Designing a minibinder against apolipoprotein D

How can a small protein cover two greasy surfaces of different shape while accommodating the polar groups beside them? That was the problem posed by this site on apolipoprotein D from Labrus, where a largely aliphatic helical stretch lay near strands and loops rich in aromatic rings. Every structure here was predicted, and every verdict on binding was computed from those models rather than measured.

The target sequence was: MKAMQVISLTLLCVMAASAQMLRFGKCPKPPVQANFDSSRYVGKWYEIMKLPTQFQKGECGTATYSPKSPGVIGVLNRELLKDGSINFIVGSAKVKHPSEPAKLEVSFTDIPSPPGPYWVLSSDYETHSLVYGCSDFGLFRLEFAWILSREPTMSEETLQSMQSILSAAGVNPEKMVATNQDETYCAPMNQ

The starting binder, 65 residues long, was: LDPDDPDQNLRIILALKRLAEDQAQDVIDNLDPDDEDDRELIEMLRRLIYYMERMEDFFIFMYYM

The binder's first helix ran along the target's helical stretch and reached target Q54 and F55. Its second helix and tail met the strands around target F108, F137 and F144. A script chose the swaps, making each variant from the best design so far, the incumbent.

1. We began with F58I, in the second helix, where the phenylalanine lay against target M21, P117, S135, L142, E143 and F144. Introduced into the binder, the swap gave a lower predicted affinity, and the starting design stayed. The variant could not be placed reliably on the target, so we could only infer that isoleucine failed to fill the ring's space.

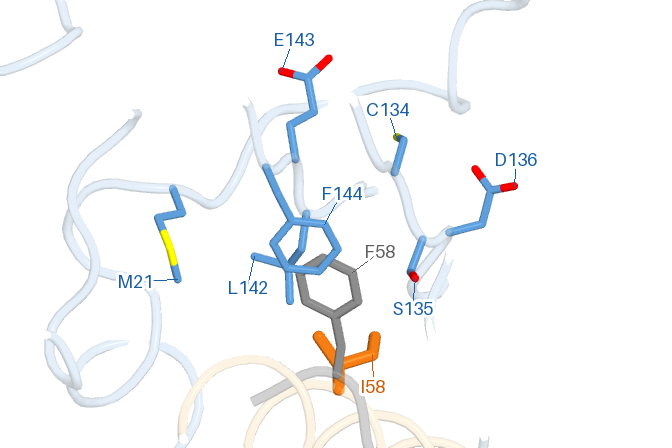
Binder swap F58I is shown with the old side chain gray, the new one orange, and target residues, including M21, L142 and F144, blue. These views use one predicted model apiece and draw its polar contacts as dashes; some don't hold up in repeat predictions, and the text doesn't count them.

2. A24M lengthened a first-helix alanine that only grazed target I7. When evaluated, it helped predicted binding, and this variant became the incumbent. Methionine settled against I7, probably bridging a gap that a methyl group could not span. Farther away, binder M62 gained target F55 and L142, while binder F61 lost target V106.

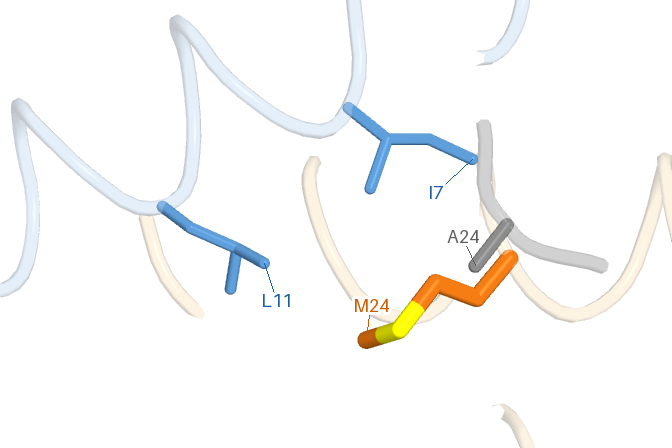
Binder swap A24M is shown beside target I7 and L11.

3. R54I replaced a second-helix arginine that rested on target F137. With this swap, predicted binding got worse, and the incumbent stood. Isoleucine merely brushed target S135 and D136, and binder F58 also lost F137. The arginine's long hydrocarbon stem may have covered that ring in a way a short, branched side chain could not.

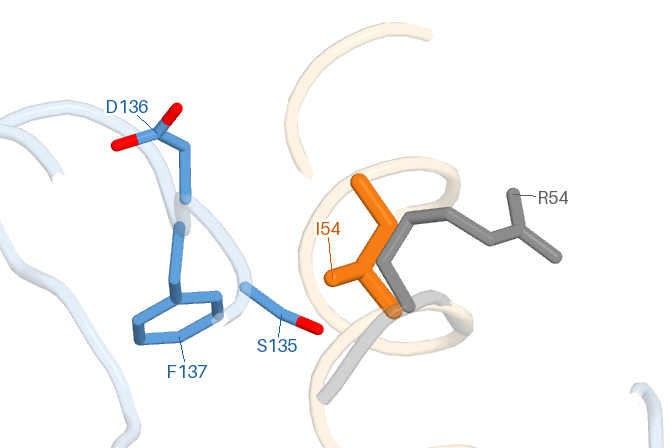
Binder swap R54I is shown with target S135, D136 and F137.

4. Next came M24V/Y64W/M65V. Binder M24 had touched target I7, and binder Y64 had touched target I89, F108 and I111. The binder's terminal M65 had nestled among target F108, Y118, F144 and W146, with a backbone hydrogen bond to target N77. Together the swaps gave a far lower predicted affinity and were dropped. No dependable bound model emerged, and the blame could not be divided.

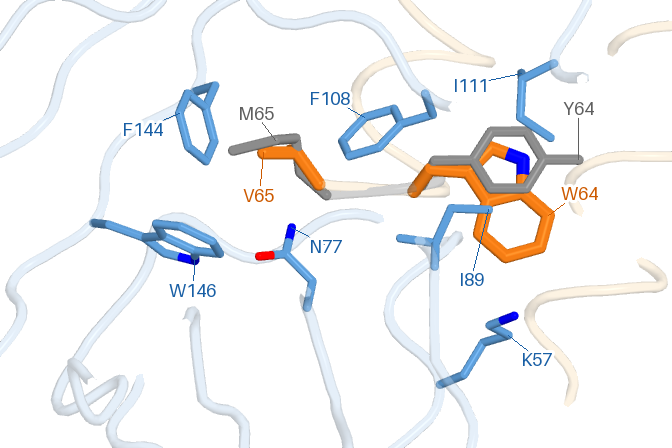
Binder swaps M65V and Y64W are shown with target residues including N77, I89, F108 and W146.

5. I13L altered a first-helix residue lying against target A17 and F55. On evaluation, it did little to help or hurt predicted binding, so the incumbent kept isoleucine. Leucine touched the same two residues, suggesting that this patch accepted either branching pattern in a hydrocarbon of that size.

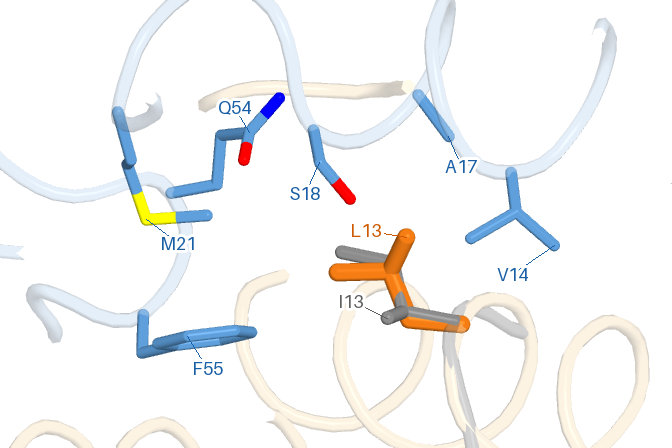
Binder swap I13L is shown with target A17, F55 and their neighbours.

6. In R54I/F59S/M65L, the arginine had leaned on target F137, the phenylalanine on target M21, F55 and L142, and the methionine on the aromatic cluster around target W146. Here predicted binding got much worse, and nothing was kept. Binder I54 lost F137, S59 retained only F55, and L65 lost target Y118. Reduced hydrophobic coverage was a plausible cause, although only R54I had been tested alone.

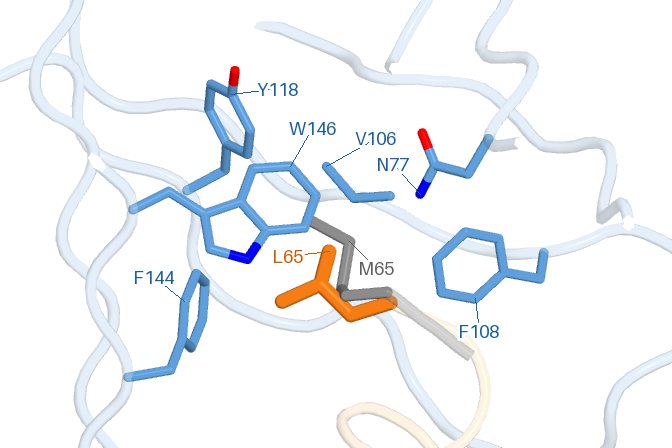
Binder swap M65L is shown with target residues including F108, Y118, F144 and W146.

7. N9S/A20K/R54K involved both helices. Binder N9 had hydrogen-bonded to the backbone of target Q54, while A20 sat against target T10 and R54 against target F137. The combination gave a severely compromised predicted affinity and was discarded. Lysine might have been too bulky at position 20, but with no trustworthy model of the complex, that remained a guess.

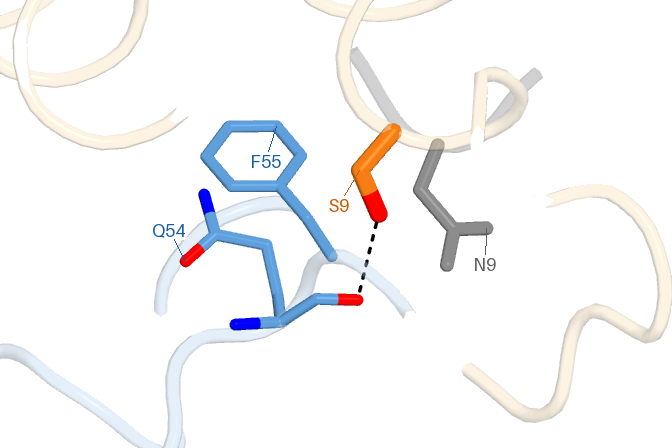
Binder swap N9S is shown beside target Q54 and F55.

8. Y63D, late in the second helix, replaced a tyrosine that lay against target F55 and K57. Evaluated alone, it hurt predicted binding badly, and the tyrosine stayed. Aspartate still touched F55 but lost K57, despite their opposite charges. The ring's broad surface apparently mattered more than the chance of a salt bridge.

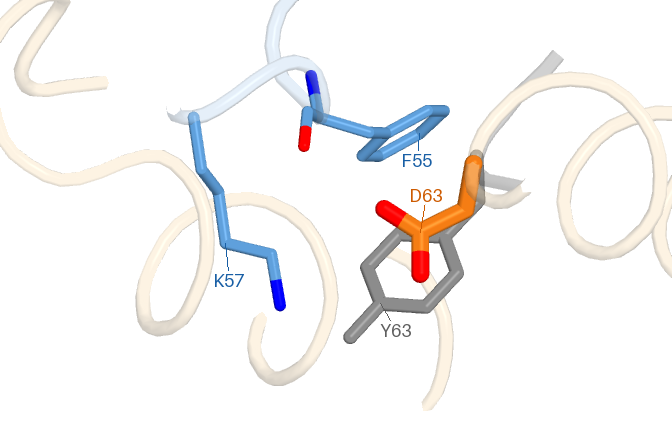
Binder swap Y63D is shown beside target F55 and K57.

9. M55E changed a second-helix methionine in contact with target L22 and F137. For this variant, predicted binding got weaker, leaving the incumbent in place. Glutamate lay against target F137 and L142, where partly burying a charge was probably costly. The distant salt bridge from binder D4 to target K82 also disappeared.

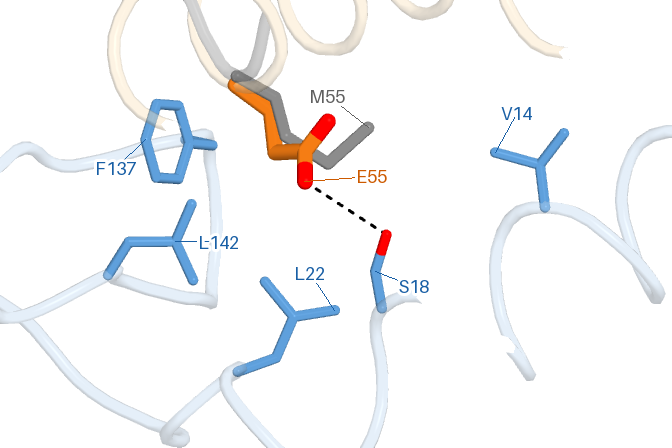
Binder swap M55E is shown with target residues including L22, F137 and L142.

10. K17V replaced a first-helix lysine that scarcely reached target V14. Introduced into the binder, it gave a greatly improved predicted affinity, making this the new incumbent. The two valines now packed together. A compact, uncharged side chain likely suited this greasy face of the target helix better than a flexible one whose charge needed water.

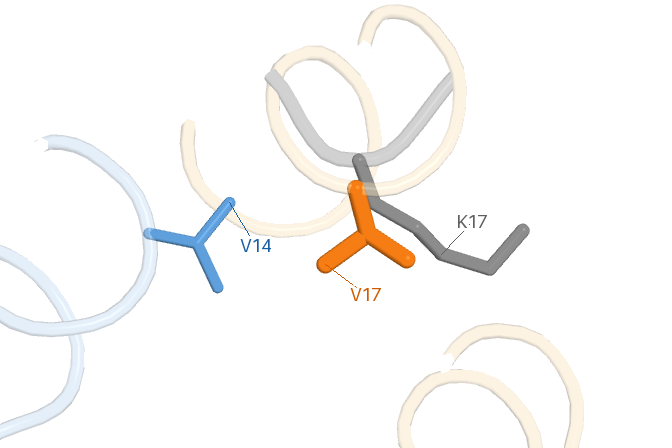
Binder swap K17V is shown beside target V14.

11. M52V/Y63W/Y64V fell within the second helix. Binder M52 had touched target L11 and V14, Y63 target F55 and K57, and Y64 target I89, F108 and I111. On evaluation, the set hurt predicted binding greatly and was dropped. Positions 63 and 64 kept their partners, and W63 added a backbone hydrogen bond to K57, but V52 hardly reached L11, and binder M65 lost its bond to target N77. Shortening position 52 may have contributed, though it was not isolated.

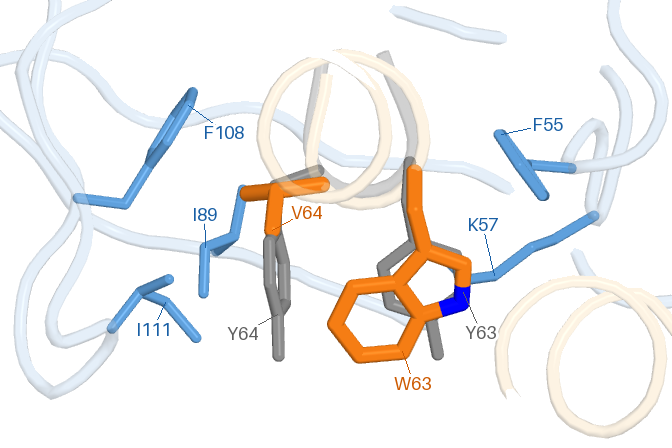
Binder swaps Y64V and Y63W are shown with target F55, K57, I89, F108 and I111.

12. In Y51N/I60L/F61W, on the same helix, the tyrosine had covered target F137 and G138, the isoleucine target S113, and the phenylalanine target G116, P117 and F144. With these swaps, predicted binding stayed about where it was, and the incumbent remained. Binder W61 added target F108 and a hydrogen bond to the backbone of target V106, while L60 kept S113. However, binder N51 lost G138, and binder M62 lost target M21 and F55, so gains and losses may have cancelled.

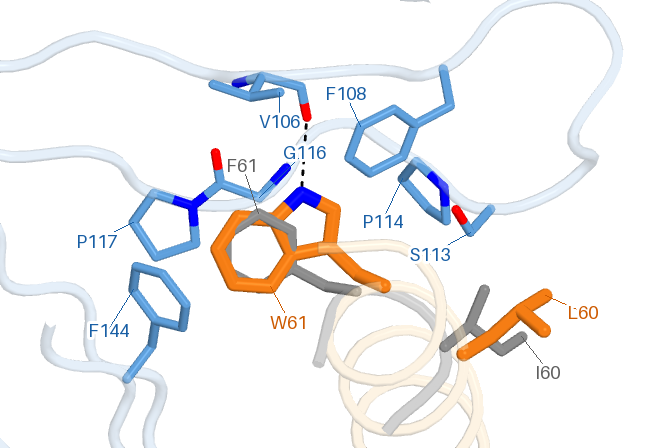
Binder swaps F61W and I60L are shown with target residues including V106, F108, S113 and F144.

13. L1N/V27R/M44F spanned the binder's opening loop and both helices. L1 had rested on target A17 and Q54, while V27 skimmed target A3 and I7, and M44 skimmed target M4. Together the swaps gave an improved predicted affinity, and all three entered the incumbent. Binder N1 hydrogen-bonded to Q54 and the backbone of A17, R27 lay against I7, and F44 found no lasting partner on the target. The new bonds or arginine's reach could have helped, but no swap could be credited individually.

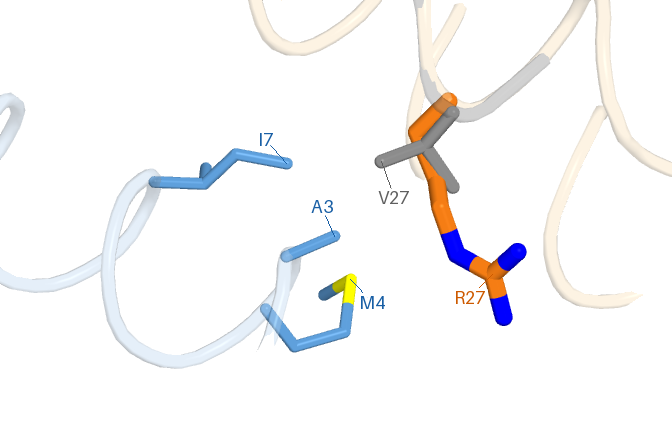
Binder swap V27R is shown with target A3, M4 and I7.

14. M52K replaced the second-helix methionine resting on target L11. When evaluated, it hurt predicted binding severely, and methionine was retained. Lysine made no consistent target contact, and binder Y63 lost a hydrogen bond to target K57. The charged side chain presumably favored water over covering the leucine.

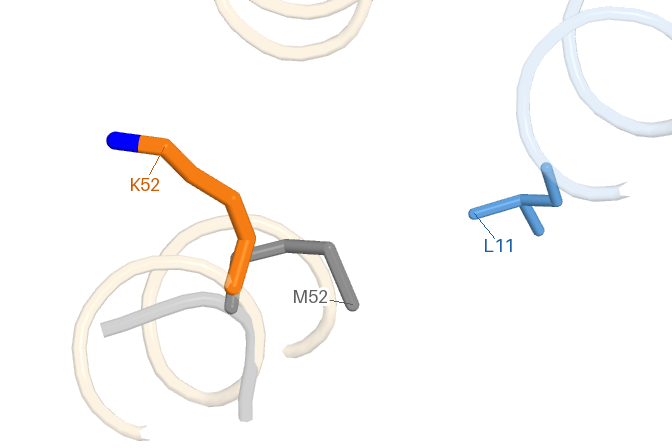
Binder swap M52K is shown beside target L11.

15. In N1G/L19F/F58N, binder N1 had bonded to target A17 and Q54, L19 had touched target T10, and F58 had sat among target P117, C134, S135 and L142 through F144. In this case predicted binding got worse, and the incumbent held. G1 lost both bonds, F19 added target V6, and N58 kept only L142 and a hydrogen bond to S135. Losing the ring was a reasonable suspect given F58I, though the other swaps clouded the picture.

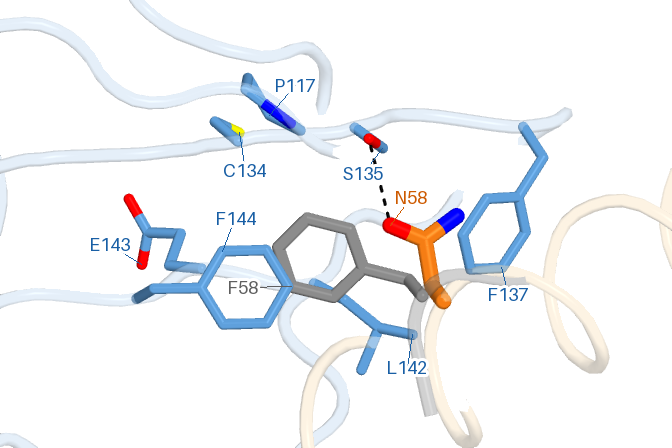
Binder swap F58N is shown with target residues including P117, S135, L142 and F144.

The best design overall came from variant 13. It carried L1N/K17V/A24M/V27R/M44F and was predicted to bind far better than the start.

Its sequence was: NDPDDPDQNLRIILALVRLAEDQMQDRIDNLDPDDEDDRELIEFLRRLIYYMERMEDFFIFMYYM

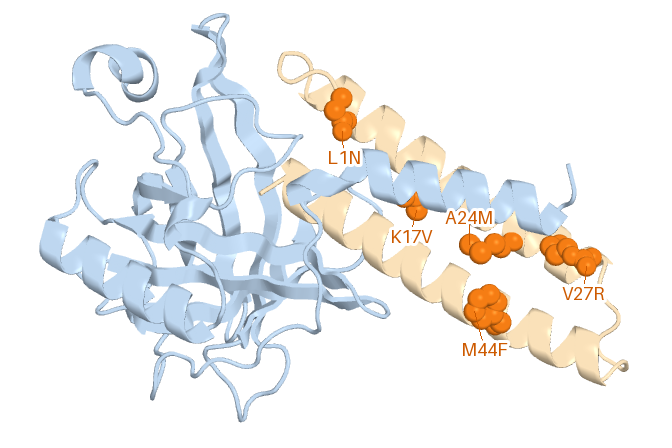
The final complex is shown with the target pale blue, the binder pale orange, and side chains that differ from the start as orange spheres.

So what did this target want? Along its helical stretch, the predictions favored nonpolar binder side chains that reached their partners: valine at 17 against target V14, methionine at 24 against target I7, and methionine at 52 against target L11. Either isoleucine or leucine served at binder position 13. A hydrogen-bonding N1 and a long R27 were favored only as a package with F44.

Against the target's strands and loops, the predictions favored keeping the binder's rings at F58 and Y63 and its long side chains at R54 and M55. Binder F59, F61, Y64 and M65 also made broad hydrophobic contacts, but were changed only in combinations. The models argued against a charge at 52, 55 or 63, and against isoleucine at 54 or 58, where being hydrophobic seemed insufficient without the shape to fit.